# Side-chain changes in a nanobody against a Mumia DUF5063 protein

The target is a DUF5063 domain-containing protein from Mumia.

Target sequence: MSETTDDELAAVGNAFAEDVEAVLEGLRSLDGMTDPEEVVAGLLVEVSRALTIGARMAAMPRLVPPDRYEPDIGPDIDLDDVRVRLASVLDGFDTYVEVFDPYDDPAAPAAYRISDDVISLAAALAHGMQHARAGRPIEALWWWQFSFLSSWGGETTSALRALQSVISRDRIVGATPAMSPEEPPPDAL

Starting nanobody, numbered sequentially along the chain: QVQLQESGGGLVQPGGSLTLSCAASGYTSSIIAVGWFRQAPGKENEGVAAINLRSGGTTYADSVKGRFTISRDNAKDTVYLRMNSLKPEDTAIYYCASMVLDNENYKYGMVWGQGTQVTVSS

Predicted complex (target, then binder):
């Protein structure tokens, strides 16, 4: 009975790994794009996909880690260059204000960056992929569920709200080619 | 590199209370969440509570909800687990773990403490 349950969890973990890989590839394909409208639209899609994955994981029963040890699989991918490029293409919209957790006391607004939120998401998803590729799909599944509930779920939700607001302004008002309504397009220099 | 030190464990009678501390040192700005886990002899790890250090949001296992409270020192790198109405089934080694994200130093994952024993018996 419990061995059958472990086989089912491993199959679930492998299925989620396919979904996570697709999101990571989608995010990777946006790196190097220079058109802010295309980047915002692509981010909106991939962040939404990630939140759908997170919601499905949150609907599952609470997982336990298979063991306390987390093997050193080597260094994680250095995403700081990607973050800097993303922040540059999002100039004028990268920083946004949000009440991160509406149940905080007090629930005060603070400043956040879409580039930071997206990179945190990518790093968390990629870390779980290291476990999945090492033949540990249950560890990967536990990691994605835990990190969604304790970290990237909140950051990604905030980024979704900001991205929706940016694209809404662009599509409804018919903004100029720049994504910043009151700023000129980023200087190509 | 992040290091964690648990303290506050001990022997307590059923219905009693304990407060565990998890003191972080090193590159503590890389810590984005802290969780408490427990392991009883012959059993697997069980997640107990977690706190998001960015938002302050908390989560709890159903078995401890209403009895345990996770919190942080606003001025310090210390997270607490206040445990009330303790039961014999709460007996375990309690570990704090921090979720670390530091792309500059290639430090990503969970950092675990050494554990502190909690024993609930007459």

All structures and effects described here are inferred from computer predictions rather than measured.

## Tyr108Lys

Tyr108, in the binder's CDR3 loop, rests against the target's helical residues Ala123, Ala124, His127 and Trp143. What is the predicted net effect on binding when it becomes lysine?

Result: A net loss in predicted binding, so the starting design remains the current lead. The mutant cannot be placed reliably on the target. A flexible, charged chain is probably a poor substitute for a ring on this largely nonpolar patch.

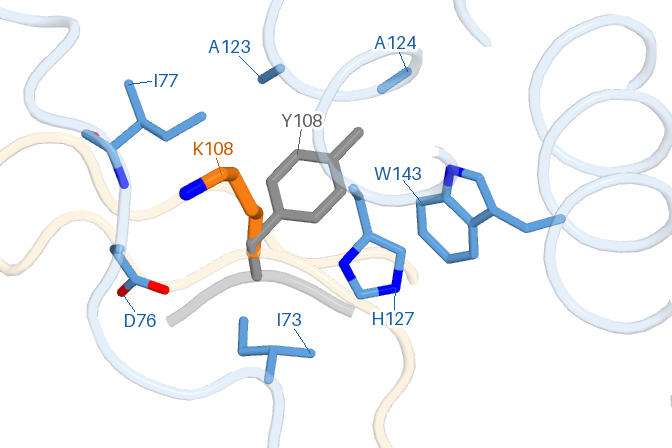
Tyr108Lys, with the old side chain in gray, the new one in orange, and target residues including Ala123, His127 and Trp143 in blue. These views use one predicted model apiece and draw its polar contacts as dashes; the discussion ignores those that don't recur across predictions.

## Met99Ile

The binder's Met99, in CDR3, lies against target Trp143, Phe146, Ser147 and Ser151. Does the Met99Ile mutant lose affinity?

Result: No, predicted affinity is about the same, and the change is not kept. Isoleucine preserves the hydrophobic character, which may suffice, but the modelled arrangement is too uncertain to show its contacts.

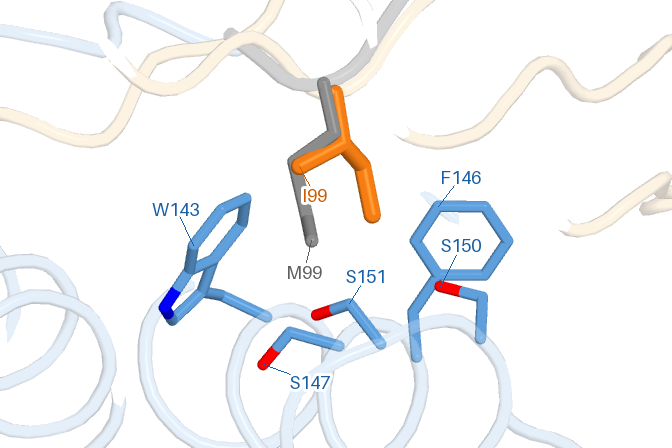
Met99Ile with target Trp143, Phe146, Ser147, Ser150 and Ser151.

## Ile32Tyr

Ile32, in the binder's CDR1, only grazes target Ser151. Is predicted binding up, down or flat after Ile32Tyr?

Result: Flat, and the current lead stays. Tyrosine sits more fully against Ser151, while binder Trp112 loses its hydrogen bond to the backbone of target Arg68. The two effects may offset each other.

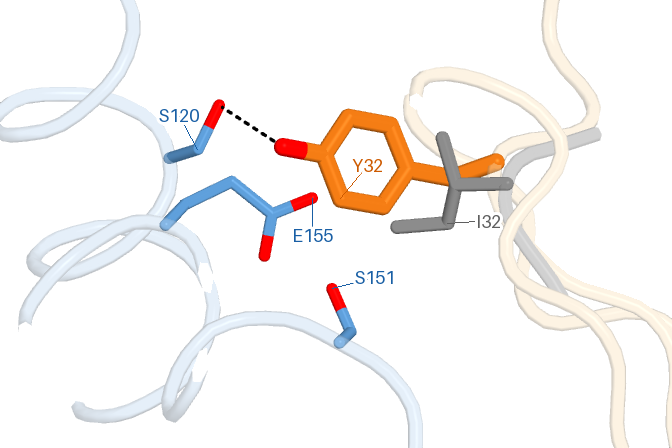
Ile32Tyr beside target Ser120, Ser151 and Glu155.

## Tyr108Arg and Met110Arg

Two CDR3 residues become arginine. Tyr108 contacts target Ala123, Ala124, His127 and Trp143. Met110 lies against target Glu70, Trp142, Trp143 and Phe146, and its backbone hydrogen-bonds to Glu70. Is this mutant a stronger binder than the current lead?

Result: No, it is predicted to be weaker, and no dependable binding geometry emerges. Burying two charges against this aromatic surface may be costly, though the pair cannot show how much each contributes.

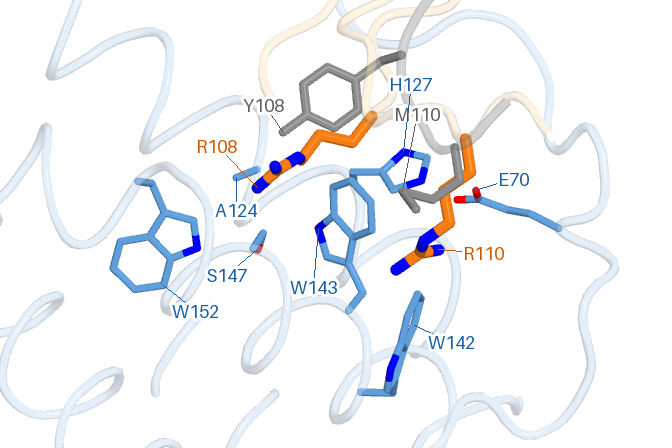
Tyr108Arg and Met110Arg laid onto the earlier design's pose, with target Glu70, His127, Trp142 and Trp143.

## Tyr108Arg

Here arginine replaces only binder Tyr108, the ring that meets target Ala123, Ala124, His127 and Trp143. Does this mutant retain, exceed or fall short of the current lead's predicted binding?

Result: It falls short, and its placement is uncertain. The change is thus unfavorable even with binder Met110 intact. As with lysine, the patch seems to suit a ring better than a long, positive side chain.

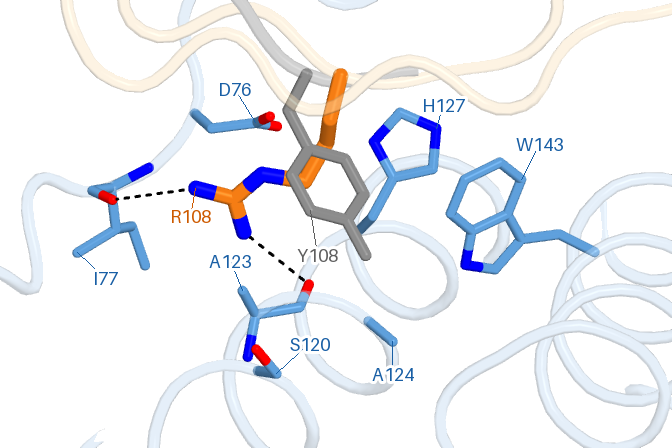
Tyr108Arg among target Asp76, Ala123, Ala124, His127 and Trp143.

## Tyr106Arg

The binder's Tyr106, in CDR3, makes only glancing contact with Pro75 and Asp76 in a target loop. Does Tyr106Arg improve or worsen predicted binding?

Result: It improves it greatly, and this mutant becomes the current lead. Arginine itself just brushes Pro75. Binder Gln39 gains a hydrogen bond to target Arg68, binder Trp112 loses its bond to that residue's backbone, and binder Asn45 leaves target Pro65. These contacts do not explain so large a gain. One possibility is that a positive charge suits the acidic target loop carrying Asp76 and Asp78.

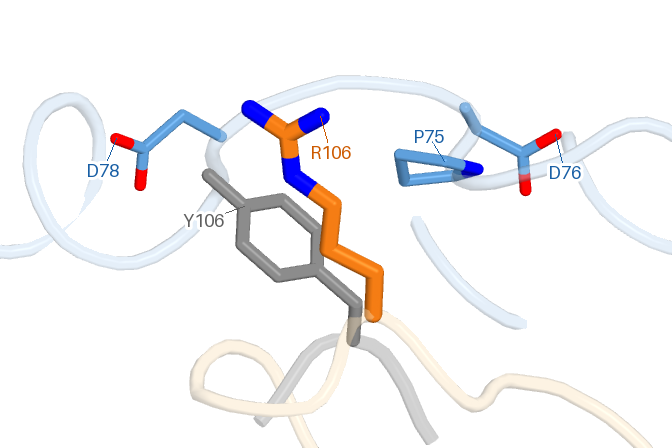
Tyr106Arg near target Pro75, Asp76 and Asp78.

## Ile32Tyr with Arg106 in place

In the current lead, binder Ile32 still has little contact with target Ser151. What is the net effect of Ile32Tyr in this setting?

Result: A large net loss in predicted binding. Tyrosine only skims target Ser120, Ser151 and Glu155. Binder Arg54 gains a salt bridge to target Asp117, and binder Arg106 gains contacts with target Asp76 and Asp78, none of which accounts for the loss. A change that is neutral in one sequence can be costly in a close relative.

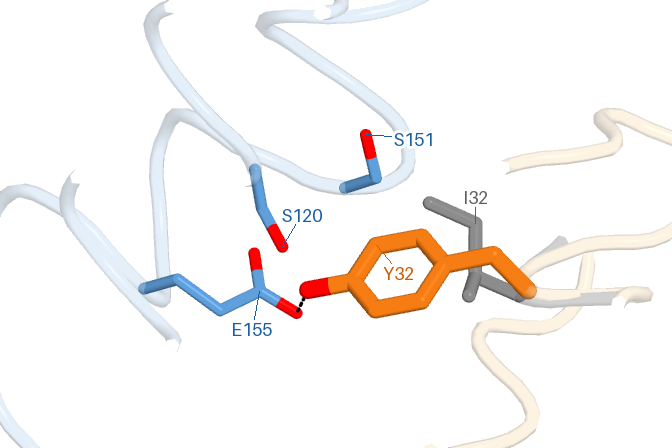
Ile32Tyr with target Ser120, Ser151 and Glu155.

## Asn52Thr and Met110Asn

Binder Asn52, in CDR2, hydrogen-bonds to the backbone of target Ser150. Binder Met110 meets target Glu70, Trp142, Trp143 and Phe146. Does a mutant carrying Asn52Thr and Met110Asn lose affinity?

Result: Yes, predicted affinity drops sharply, with no trustworthy model of the complex. Threonine may not reach Ser150, and polar asparagine probably suits the aromatic cluster poorly. Either change, or both, could be responsible.

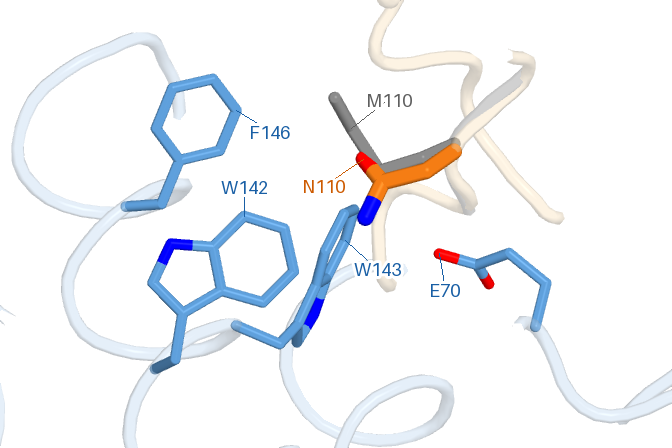
Met110Asn laid onto the earlier design's pose, beside target Glu70, Trp142, Trp143 and Phe146.

## Ala50Leu

Ala50, in the binder's CDR2, lightly touches target Phe146. Is predicted binding up, down or flat after Ala50Leu?

Result: Far down, and the nanobody's position on the target becomes uncertain. Leucine may be too bulky here, since a light contact need not mean there is room to fill.

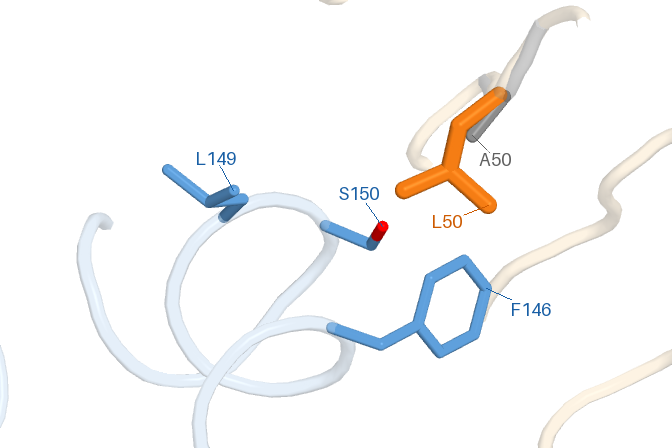
Ala50Leu superimposed on the earlier design's pose, with target Phe146, Leu149 and Ser150.

## Asn103Phe

The binder's Asn103, in CDR3, scarcely reaches target Asp80. Is the Asn103Phe mutant a stronger binder than the current lead?

Result: Yes, it is predicted to be stronger, and Phe103 joins Arg106 in the current lead. The ring settles onto target Ile119 and Ala123, probably covering nonpolar helix surface that asparagine leaves unused. Elsewhere, binder Glu44 and Asn45 meet target Val64 and Pro65 respectively, and the backbones of binder Arg106 and target Asp76 form a hydrogen bond. Binder Gln39 loses its bond to target Arg68.

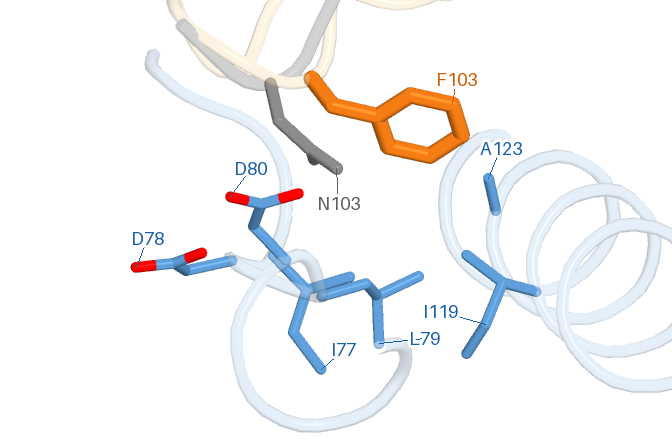
Asn103Phe with target Ile77, Leu79, Asp80, Ile119 and Ala123.

## Tyr108Ser

Binder Tyr108 now lies against target Asp76, Ala123 and His127 and hydrogen-bonds to the backbone of target Ile77. Its own backbone bonds to Asp76 and His127. Does Tyr108Ser retain, exceed or fall short of the current lead's predicted binding?

Result: It falls far short. Serine keeps the backbone bonds to Asp76 and His127 and adds a side-chain bond to Asp76, but the ring's packing and the Ile77 bond disappear. The new polar contact apparently cannot replace them.

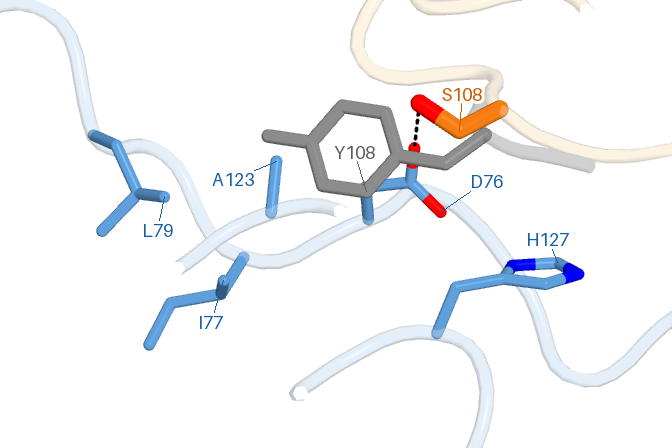
Tyr108Ser among target Asp76, Ile77, Ala123 and His127.

## Gly57Ala and Tyr108His

Gly57, in the binder's CDR2, just grazes target Asp101, while binder Tyr108 engages target Asp76, Ile77, Ala123 and His127. Do Gly57Ala and Tyr108His together improve or worsen predicted binding?

Result: They improve it, and both enter the current lead. Alanine rests against Asp101, and histidine keeps the packing and backbone bonds with Asp76 and His127. Binder Gln39 regains its bond to target Arg68, while binder Trp112 trades its bond to the Arg68 backbone for contact with target Tyr69. Binder Arg106 loses its packing against Asp76.

The added methyl may fill a small gap, and histidine offers a flat ring that serine, lysine and arginine lack. Neither change is tested alone, so neither can take the credit.

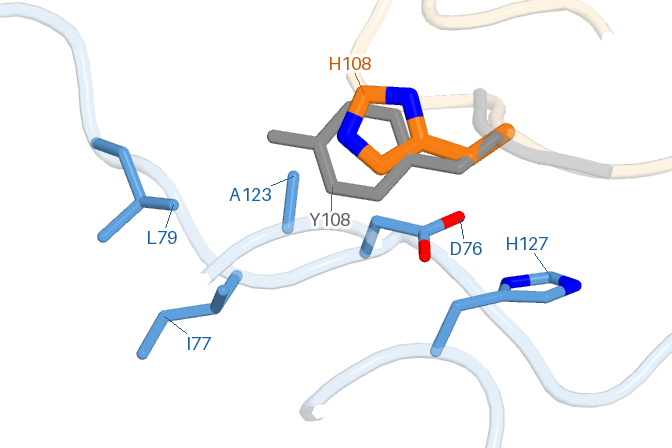
Tyr108His with target Asp76, Ile77, Ala123 and His127.

## Met110Arg

Binder Met110 nestles against target Trp142, Trp143 and Phe146, with its backbone bonded to target Glu70. What is the net effect of Met110Arg?

Result: A large net loss in predicted binding. Arginine keeps the Glu70 bond, forms a salt bridge with target Glu139 and bonds to the backbones of target Asp67 and Arg68. It lies against target Pro65, Glu70 and Trp142 but leaves Trp143 and Phe146. Binder Phe37 also loses Trp142 and Phe146, although binder Met99 picks up Phe146. Disrupted hydrophobic packing likely outweighs the added polar contacts.

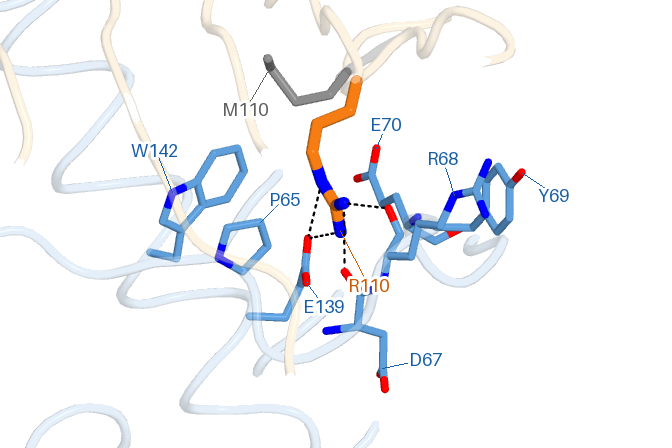
Met110Arg among target Pro65, Asp67, Arg68, Glu70, Glu139 and Trp142.

## His108Lys

The binder's His108 sits against target Asp76 and His127 and bonds to both through its backbone. Does the His108Lys mutant lose affinity?

Result: Yes, predicted affinity falls steeply, and the mutant has no reliable placement. Despite the nearby aspartate, a positive charge does not seem to compensate for losing the ring, which fits the other changes at this position.

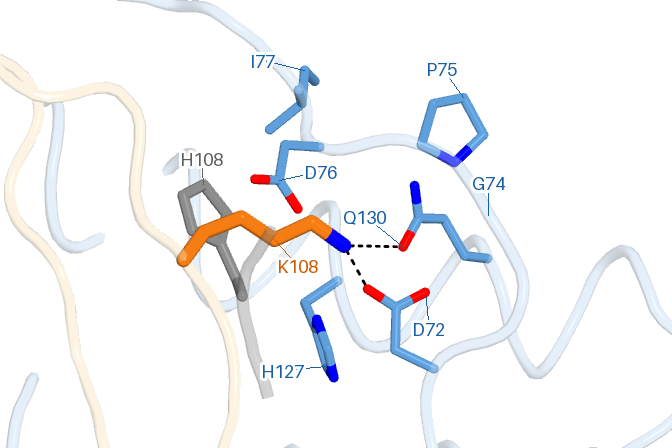
His108Lys near target Asp72, Asp76, His127 and Gln130.

## Ala33Asn and Ser55Met

In the binder, Ala33 of CDR1 contacts target Ser150, and Ser55 of CDR2 contacts target Phe100. Is predicted binding up, down or flat after Ala33Asn and Ser55Met?

Result: Down. Both positions keep their partners. Asparagine adds a hydrogen bond to Ser150 and contact with target Phe146, while methionine reaches target Tyr112 and Glu155. The extra contacts leave the decline unexplained, and it cannot be assigned to either change alone.

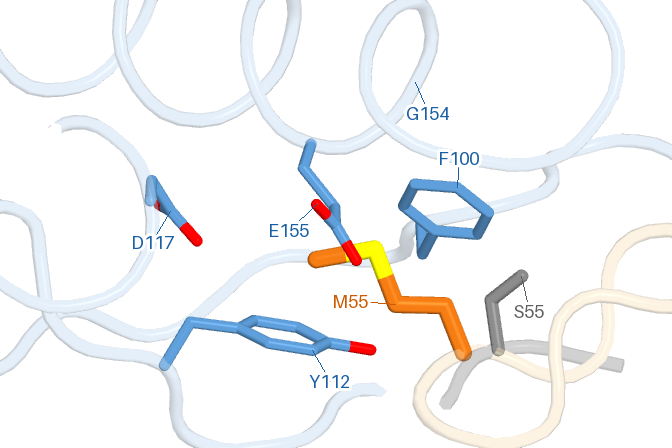
Ser55Met with target Phe100, Tyr112 and Glu155.

## Asn52Asp

Binder Asn52 hydrogen-bonds to target Glu155 and to the backbone of target Ser150. Is the Asn52Asp mutant a stronger binder than the current lead?

Result: No, it is predicted to be much weaker. Aspartate loses both bonds and only brushes target Phe100, Ser150 and Ser151. The likely reason is that it lacks asparagine's hydrogen-bond donor and brings a negative charge near Glu155.

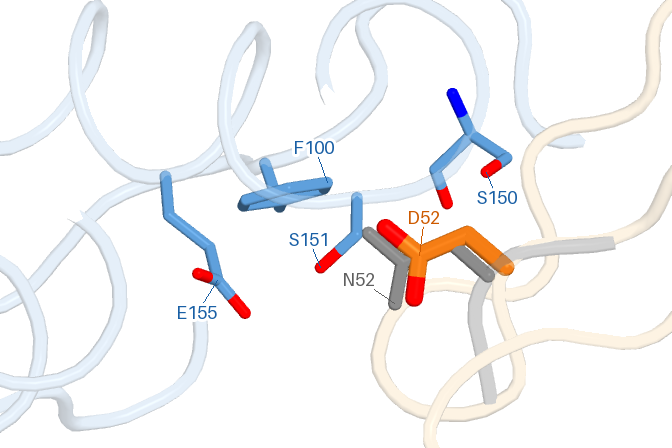
Asn52Asp beside target Phe100, Ser150, Ser151 and Glu155.

## What does this target want from a binder?

The best design overall carries Gly57Ala, Asn103Phe, Tyr106Arg and Tyr108His. It is predicted to bind far better than the start, with a confidently modelled interface.

Final sequence: QVQLQESGGGLVQPGGSLTLSCAASGYTSSIIAVGWFRQAPGKENEGVAAINLRSGATTYADSVKGRFTISRDNAKDTVYLRMNSLKPEDTAIYYCASMVLDFENRKHGMVWGQGTQVTVSS

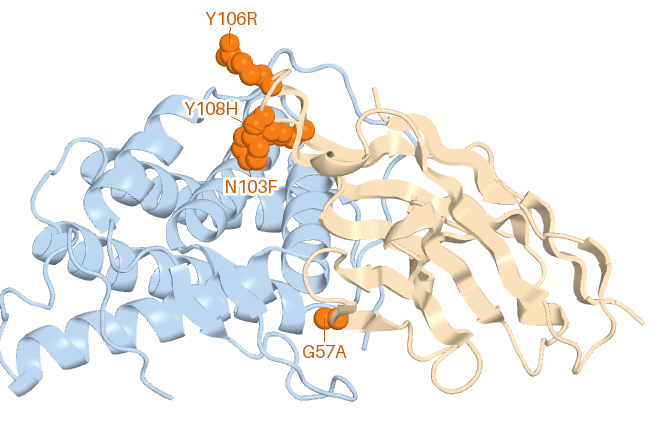
The whole final complex, with the target in pale blue, the binder in pale orange and the side chains that differ from the start as orange spheres.

The predictions favor hydrophobic cover for target Trp142, Trp143 and Phe146, supplied by binder Phe37, Met99 and Met110. Isoleucine appears tolerated at 99. Elsewhere in CDR3, they favor phenylalanine at 103 against target Ile119 and Ala123, arginine at 106 beside the target's acidic loop, and a ring at 108 against target Asp76 and His127.

In CDR2, they favor a neutral hydrogen-bond donor, asparagine, at 52, while alanine at 57 is supported only together with His108. Binder Arg54 forms salt bridges with target Asp117 and Glu155, and the binder's framework residues Gln39, Tyr95 and Trp112 engage target Arg68, though no mutant tests these positions.

The predictions argue against lysine, arginine or serine at binder position 108, arginine at 110, aspartate at 52, leucine at 50, the pairing of Asn33 with Met55, and tyrosine at 32 once Arg106 is present. On this surface, extra polar contacts seem a poor trade for established packing.